# A nanobody against the loops and helix of 3-dehydroquinate dehydratase

On the surface of 3-dehydroquinate dehydratase from Dermabacter, several loops gather beside a helix, with a strand contributing an arginine and a tyrosine to the same patch. The loops offer exposed backbone for hydrogen bonding, while the helix presents alanine, methionine and tyrosine side chains alongside acidic ones. This is the surface covered by our binder, a nanobody of 118 residues. All structures and binding effects here come from computation, not measurement.

The target sequence: MTTGVMIGEVSLGEGHRTAIIAPVLGSSVSELSDQAVQAREAPVDILEVRLDHLLGEADVPFAQAEAAIMDALRAVRASAPSHPLLATIRTASEGGTWSVTDDVYAELLSAIAKSGLAEALDVEIARHPAAISSVLEATEASGIPVVLSRHYFEATPPREAMLAMLEYMTTLAPPQRAIAKLAVMPQCPEDVLALLSASLDAKKRLERPLITIAMGHLGRVSRLAGEVFGSDASFATVGPQSAPGQLSASTLAIVLDR

The starting nanobody: QVQLVQSGGGLVQAGGSLRLSCAASVRRFSLFDLGWYRQAPGKQRELVADILPGGGPIYADSGKGRFTISRDNAKNTVYLQMNRLKPEDTAVYYCHADNGLNGGEGAWGQGTQVTVSS

This is the structural model for those sequences.
């Protein structure tokens, strides 16, 4: 029975402490390297390399985009060699900066998976199933896990829909290779309770690693209380915030008794 | 701003099939999550199925195996094909549309009665 996922040497899931993930962001390799150096000294377990800001808004030829991504991952690795890397291209439809077709998205992610430069890959599950399957095949062949993600920046789905979403994510890859991530924007305190309730039910029902987040100021409790409500990781800043409501890594580490 | 117009439904004998349709008047329909919910008399509204922008279908337990959700982005329409209907499927069915980033609250259709006789 497998109940956890390994990102590099960091275990997530039942029986393990909530992991602290620090996003590193920038529009240049230099900015990413600078944040990686700061994160190296912070109480964090995993670095998320946000690759979408490198690509900007303009059309970039595939080879140029691929080269920039690989350069960035190598630079972050060099700056923080002891931290496993979660590679993330957050697209414009899910709160990031880069607009991209399903095919190009899948090709870039597959290239990252094959490169050996990242220990995990974020995959947006709202994309066409064939594109997702192509990426998952590449990650399986490369032996790295995925974070299967969906983000709702303006609303919170009903509790039952959130649970069904998390369950759907588990159908896409085996439990030892996939973490289910759902982030929502609460509009009222009841939305936060719905997210926490869905998270707890999913943890009991699905028995696999989850990342569940209520964003914004209103949702900050969800970033602190994962050990109670079943979220196995939390994102925290070492510089600018990458999503509404993030707390500093030092603050989060204190609350999690680290 | 988002209007959802439902069609289909009606009375059918157990074992039969129905197809529900929901047409949306919205820009960028392809970016929306779409779904079907149902509410039986005396019960709370429950999820039946959702479909993601890229076409990935999500089923609640009530919808697994017998129901198929699909979308046609060219017609701004979401469908629920219901097969092997049972009396316990009797309910008012509602379509729902929501997006994660493109501004606006979720919207609900007007409801369509489905009645399954034994």
């Amino acid at each position: 029975m497998t109940t956890g996922v390994m990102i590099g040497e960091v275990s997530l899931g039942e029986g393990h402490r909530t992991a602290i993930i620090a996003p590193v962001l920038g529009s240049s390799v230099s900015e990413l390297s600078d944040q990686a150096v700061q994160a190296r000294e912070a109480p964090v377990d995993i670095l998320e390399v946000r690759l979408d800001h490198l690509l900007g808004e303009a059309d970039v030829p595939f080879a140029q985009a691929e080269a920039a991504i690989m350069d960035a991952l190598r630079a972050v690795r060099a700056s923080a060699p002891s931290h496993p890397l979660l590679a993330t291209i957050r697209t414009a439809s899910e709160g990031g900066t880069w607009s991209v077709t399903d095919d190009v998205y899948a090709e870039l992610l597959s290239a990252i998976a094959k490169s050996g430069l990242a220990e995990a890959l974020d995959v947006e599950i709202a994309r066409h199933p064939a594109a997702i399957s192509s990426v998952l095949e590449a990650t399986e062949a490369s032996g790295i896990p995925v974070v299967l993600s969906r983000h709702y920046f303006e609303a919170t789905p009903p509790r039952e829909a959130m649970l069904a979403m998390l369950e759907y994510m588990t159908t896409l890859a085996p439990p030892q290779r996939a973490i289910a991530k759902l982030a929502v924007m609460p509009q009222c305190p009841e939305d936060v309770l719905a997210l926490l309730s869905a998270s707890l039910d999913a943890k009991k029902r699905l028995e696999r690693p989850l990342i569940t987040i209520a964003m914004g100021h209103l949702g900050r409790v969800s970033r602190l209380a994962g050990e109670v409500f079943g979220s196995d990781a939390s994102f925290a800043t070492v510089g600018p915030q990458s999503a509404p409501g993030q707390l500093s890594a030092s603050t989060l580490a204190i609350v999690l008794d680290r | 701003q988002v209007q959802l117009v439902q069609s289909g439904g009606g009375l059918v004998q157990a074992g039969g099939s129905l197809r529900l349709s929901c047409a949306a008047s919205v820009r960028r329909f392809s970016l929306f999550d779409l779904g079907w919910y149902r509410q039986a008399p005396g019960k709370q509204r429950e999820l039946v199925a959702d479909i993601l922008p890229g076409g990935g279908p999500i089923y609640a337990d009530s919808g697994k195996g017998r129901f198929t959700i699909s979308r046609d982005n060219a017609k701004n329409t979401v469908y629920l094909q219901m097969n092997r209907l049972k009396p316990e499927d009797t309910a008012v069915y509602y379509c729902h549309a929501d997006n994660g980033l493109n501004g606006g609250e979720g919207a609900w259709g007007q409801g369509t009665q489905v009645t399954v006789s034994s």

Residues are numbered sequentially along each chain, without an antibody numbering scheme. At the start, all three of the nanobody's binding loops, or CDRs, take part. In CDR1, D33 forms a salt bridge with target R150. In CDR2, L52 and I58 rest against target M165 and Y168. In CDR3, the backbone of G100 pairs with that of target F153 and E154. Each candidate is made from the best design so far and compared with it.

## CDR2 and the target's A126 loop

Following G54R, the nanobody's predicted affinity decreases relative to the starting design. Binder G54 makes a backbone-to-backbone hydrogen bond with target A126. Arginine gives up that bond, lies against target A126, R127 and H128, and forms a salt bridge with target D102. It also brings its positive charge close to that of R127. The lost bond and the repulsion may outweigh the new contacts, and the starting design stays.

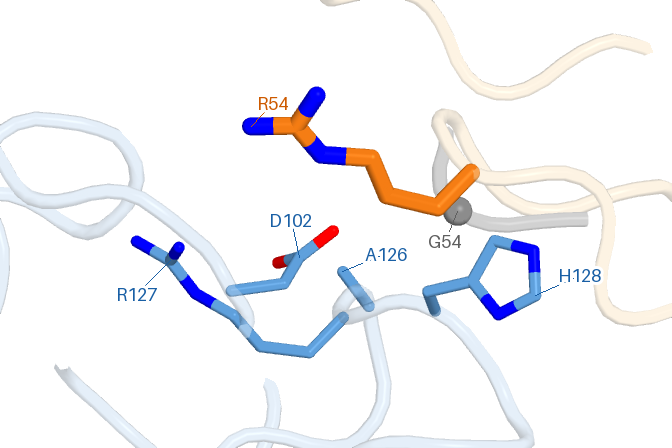
G54R beside target D102, A126, R127 and H128, with the old side chain in gray, the new one in orange and target residues in blue. In every panel, a dashed line is a polar contact in that particular model; some don't hold up in repeat predictions, and the text doesn't count them.

D50T/G54I appears strongly detrimental to predicted binding. Binder D50 only grazes target A161, while G54 supplies the backbone bond to target A126. With both replaced, the nanobody cannot be placed reliably on the target. A branched isoleucine may fit poorly where glycine lets the backbones meet, but the effect of D50T cannot be separated out. Neither substitution is kept.

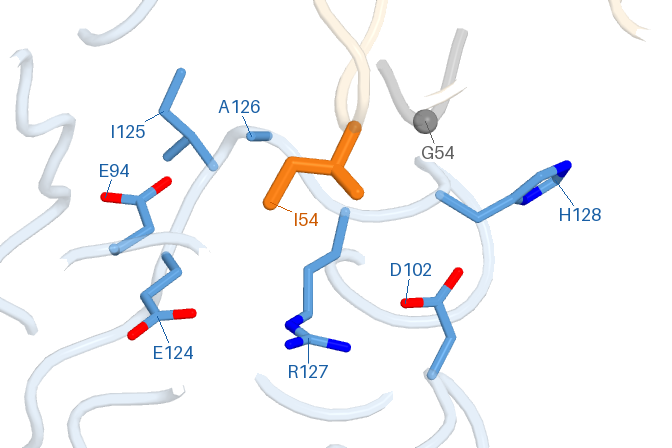
G54I, with the variant laid onto the earlier design's pose, near target I125, A126, R127 and H128.

## Around target R150

In the computational screen, G100H is predicted to strengthen binding. Glycine at this CDR3 position interacts through its backbone, bonding to target F153 and E154. Histidine keeps the bond to F153, though not the one to E154 in this model. It adds hydrogen bonds to target R150 and the backbone of target S93, and it rests against target R150 and Y152.

Histidine's flat ring can both donate and accept hydrogen bonds, which plausibly suits a site that is part polar and part aromatic. G100H is carried forward in the best design so far.

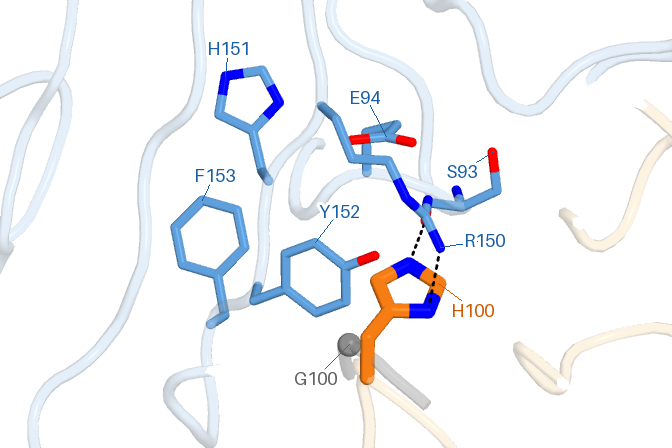
G100H among target S93, R150, Y152 and F153.

Introduce L52F and what you get is a steep decline in predicted binding. In the best design so far, this CDR2 leucine nestles among target I125, A126, R150, M165 and Y168, where loop, strand and helix meet. With phenylalanine, no dependable bound arrangement emerges. Both side chains are hydrophobic, so the likely difficulty is fitting a larger, rigid ring into the same space. Leucine stays.

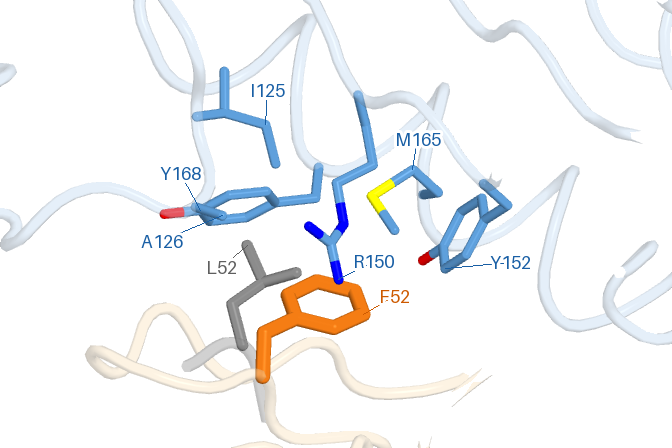
L52F surrounded by target I125, A126, R150, M165 and Y168.

## The loops facing target E154 and P129

If you make N102S in this binder, predicted binding stays put. The CDR3 asparagine only brushes target E154, and the shorter serine does the same. Exchanging these polar side chains seems to matter little at so light a contact, and the substitution is not adopted.

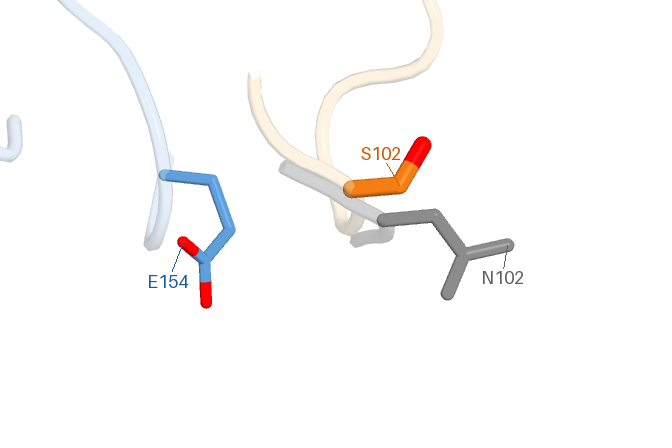
N102S next to target E154.

With G55Y/L101Q, computed affinity falls far below that of the best design so far. Binder G55 in CDR2 sits just within reach of target P129, and L101 in CDR3 leans on target S93. The candidate yields no trustworthy complex to inspect. Tyrosine could crowd the CDR2 turn, or polar glutamine could be a poor replacement for leucine's packing, but the pair does not tell us which. Both are dropped.

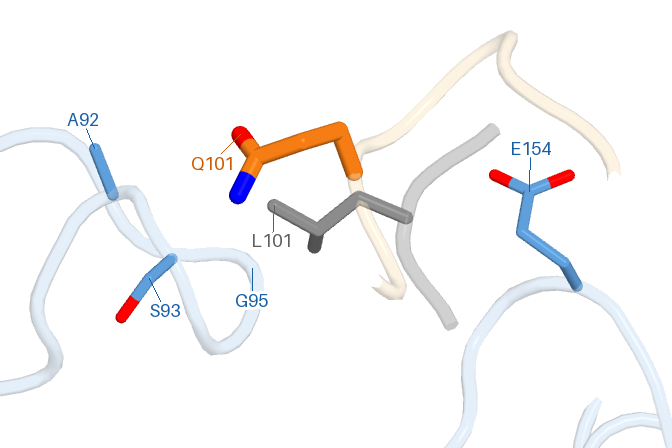
L101Q near target A92, S93, G95 and E154.

G104M appears inconsequential for modelled binding. Neither glycine nor methionine at this CDR3 position holds a lasting contact with the target, so the added hydrophobic surface has no evident partner. Binder H100 loses its hydrogen bond to target R150 in this model, without a clear overall cost. The design keeps G104.

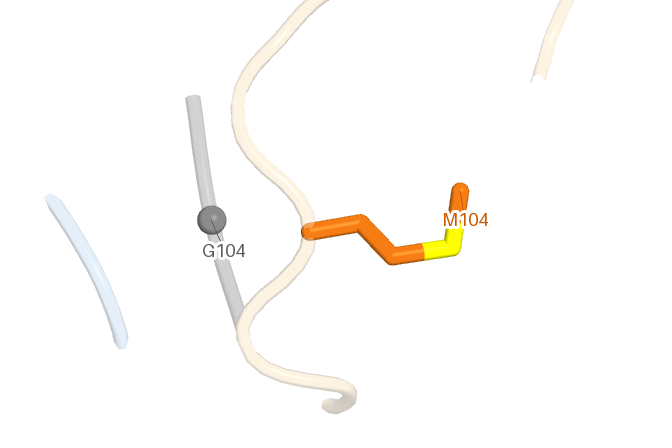
G104M, with the old binder laid onto the new pose and no target residue close enough to draw.

The screen predicts that G54S/G103N weakens binding greatly. Beforehand, binder G54 bonds to the backbone of target A126, and G103 in CDR3 skims target E154. Afterward, the nanobody's placement is too uncertain to read contacts from. The result fits the idea that position 54 needs glycine's backbone freedom, although G103N may share responsibility. The pair is set aside.

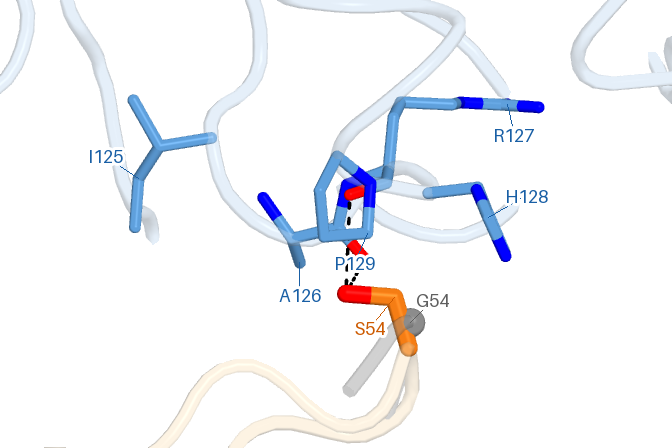
G54S beside the target stretch from I125 to P129.

Introduce L52W/G55M and the result is a large drop in predicted binding. Both substitutions enlarge CDR2, at the leucine seated between target I125, A126, R150, M165 and Y168 and at the glycine near target P129. No convincing complex is found. Tryptophan may overfill the leucine's site, as phenylalanine seems to, but methionine could also disturb the turn. Neither is retained.

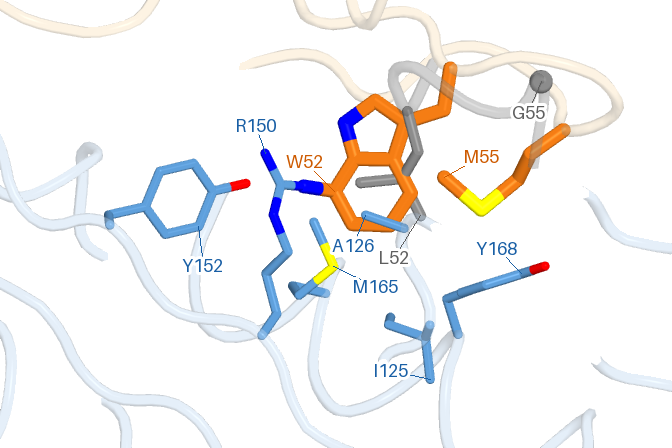
L52W/G55M with target I125, A126, R150, Y152, M165 and Y168.

Make N102Q and computed binding holds level. Glutamine carries the same amide as asparagine on a longer arm, yet it still makes only glancing contact with target E154. Together with the serine result, this suggests that binder position 102 is indifferent to modest changes among neutral polar residues. N102 remains.

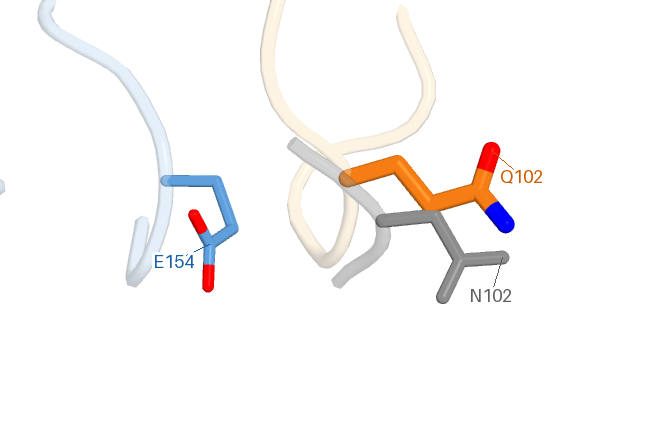
N102Q alongside target E154.

Predicted affinity following G56L decreases sharply against the best design so far. This CDR2 glycine lies at the fringe of target P129 and Y168. Leucine settles against Y168, but binder L52 loses its contacts with target R150, M165 and Y168. The new side chain seems to gain its contact by unseating a more valuable neighbor, and it is not kept.

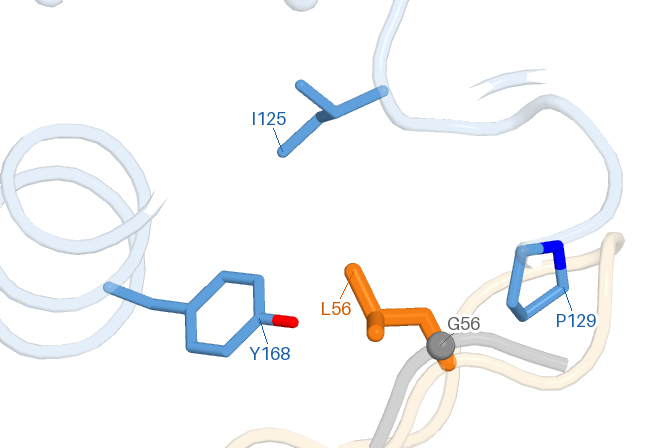
G56L near target I125, P129 and Y168.

## The target's strand and helix face

D33G appears highly detrimental to computed binding. The CDR1 aspartate forms a salt bridge with target R150 and a hydrogen bond with target Y152. Glycine has no side chain to make either, and the candidate has no reliable bound position. A carboxylate complements both a positive arginine and a tyrosine hydroxyl, so D33 probably serves as an anchor. It stays in place.

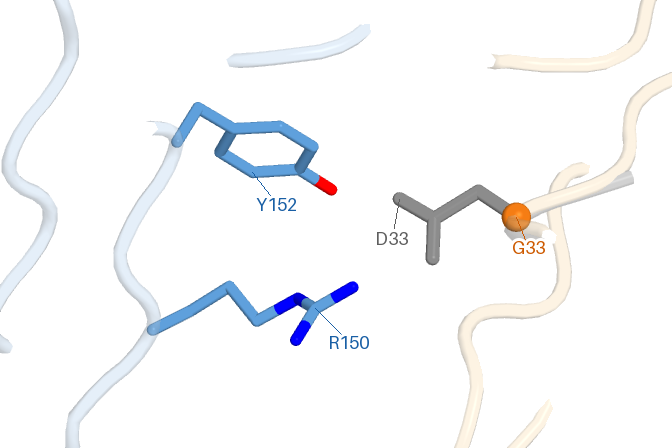
D33G, with the variant laid onto the earlier design's pose, facing target R150 and Y152.

In the screen, I58R/Y59L is predicted to weaken binding severely. Binder I58 in CDR2 covers A164, M165 and Y168 on the target helix, while its neighbor Y59 hardly reaches A164. The altered nanobody cannot be positioned with confidence. A charged arginine is a plausible mismatch for this largely nonpolar face, though losing the tyrosine could matter too. The best design so far is unchanged.

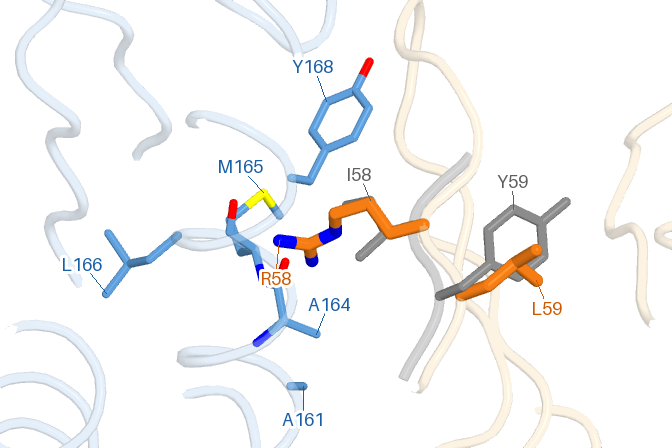
I58R/Y59L, with the variant laid onto the earlier design's pose, against target A161, A164, M165 and Y168.

## The rim of the interface

Introduce G103R and you get an improvement in predicted binding. Like the glycine it replaces, this CDR3 arginine has only marginal contact with target E154, so the contacts do not explain the gain. Attraction between the opposite charges is one possibility. G103R joins G100H in the best design so far.

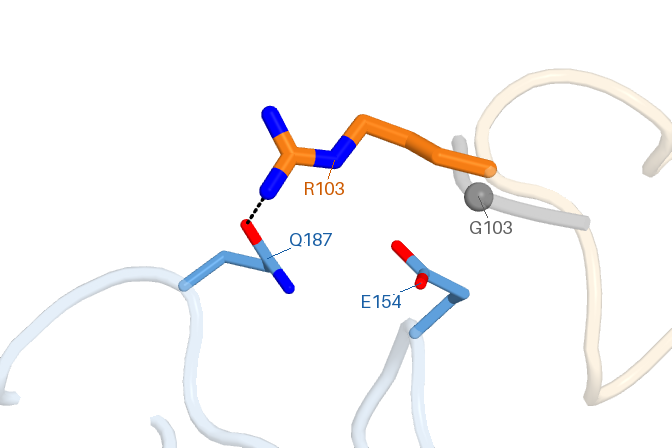
G103R near target E154 and Q187.

If you make G106D, modelled binding stays about where it is. Binder position 106 in CDR3 has no persistent contact with the target as either glycine or aspartate, so the new charge presumably has little to act on. This candidate is not carried forward.

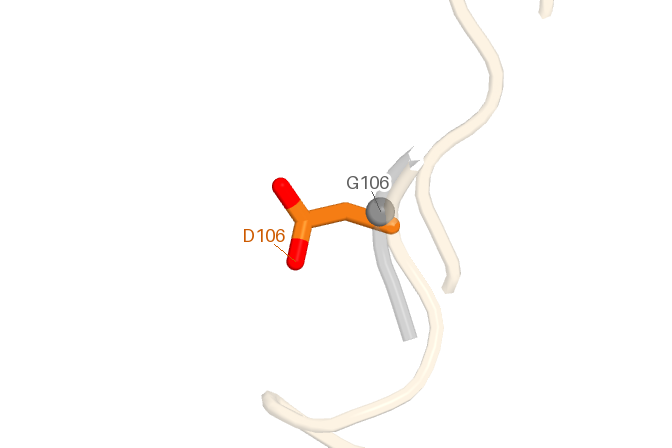
G106D, with no target residue near enough to be shown.

After G56N, expected affinity decreases compared with the best design so far. Where glycine scarcely meets the target, asparagine hydrogen-bonds to the backbone of target I125 and R127 and presses against P129 and Y168. Binder Y37 also gains contact with target P158. However, framework residue L47 loses its backbone hydrogen bond and packing with target E160, and binder L52 parts from target R150.

As with leucine at position 56, local gains come with losses elsewhere, suggesting that a side chain here shifts how the nanobody sits. Glycine is retained.

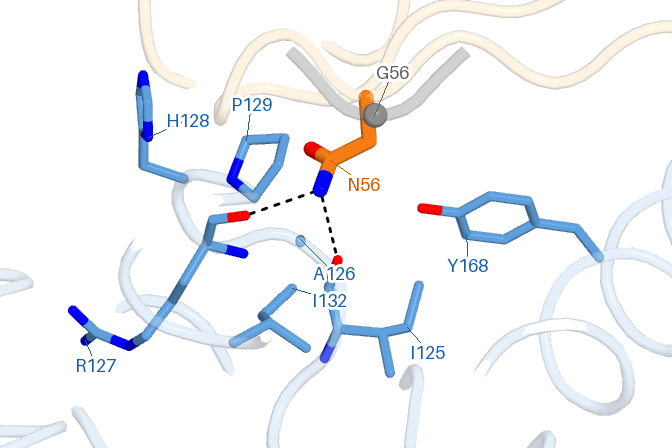
G56N among target I125, R127, P129 and Y168.

D98I/G106D appears beneficial to predicted binding. Binder D98 in CDR3 has no stable target contact, whereas isoleucine lies against target A155 and P157, small nonpolar residues well suited to a hydrocarbon side chain. D106 still finds no partner. Elsewhere, binder Y37 and H96 gain packing with target P158, and binder R103 with target Q187. In exchange, binder L47 loses its backbone bond to target E160 and its contact with A161, and binder L52 no longer meets target R150.

Because G106D alone makes little difference to the same design, D98I is the likely source of the gain. Some of the lost contacts also disappear with G56N, so those losses alone do not decide an outcome. Both substitutions are kept.

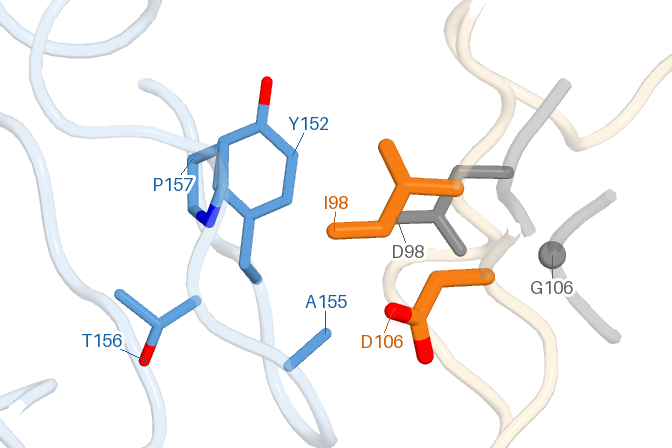
D98I/G106D with target Y152, A155, T156 and P157.

## The whole interface

The best design overall carries D98I/G100H/G103R/G106D, all in CDR3, and is predicted to bind far better than the starting nanobody.

Its sequence: QVQLVQSGGGLVQAGGSLRLSCAASVRRFSLFDLGWYRQAPGKQRELVADILPGGGPIYADSGKGRFTISRDNAKNTVYLQMNRLKPEDTAVYYCHAINHLNRGEDAWGQGTQVTVSS

The interface is modelled with confidence. In this complex, binder H100 makes backbone bonds to both F153 and E154 of the target. Binder R103 forms a salt bridge with target E154 and a hydrogen bond to target Q187, interactions not evident when the arginine first enters the design.

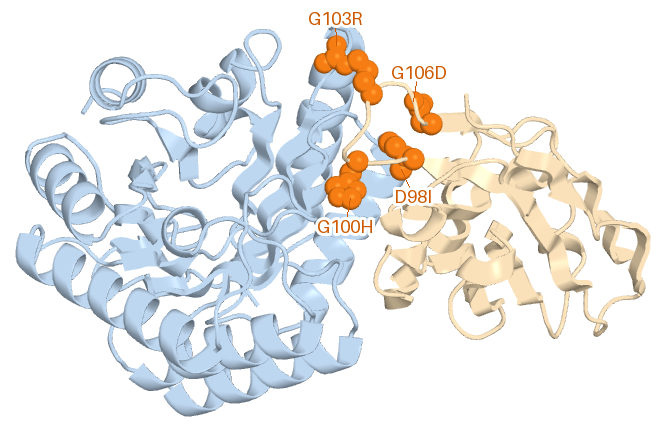
The whole final complex, with the target in pale blue, the binder in pale orange and the side chains that differ from the start as orange spheres.

## What this target wants from a binder

The predictions favor keeping the CDR1 and CDR2 contacts intact. That means an aspartate at binder position 33 for target R150 and Y152, a leucine-sized hydrophobic residue at 52 for target I125, A126 and M165, and probably a nonpolar residue at 58 for the helix. Glycine is preferred at 54, where the backbones pair, and at 56, where both side chains tried disturb contacts elsewhere.

The predicted gains lie in CDR3: a histidine at 100 that can pack and hydrogen-bond near target S93, R150 and Y152, an arginine at 103 near target E154 and Q187, and an aliphatic side chain at 98 for target A155 and P157. Binder positions 102, 104 and 106 tolerate the single substitutions tried without benefiting from them.

The predictions argue against removing the binder's D33 carboxylate, putting an aromatic ring at 52, or adding bulk to the glycines from 54 to 56, although the evidence at 55, as at 58, comes only from paired substitutions. On this surface, they favor new contacts that leave the compact fit of CDR2 largely undisturbed.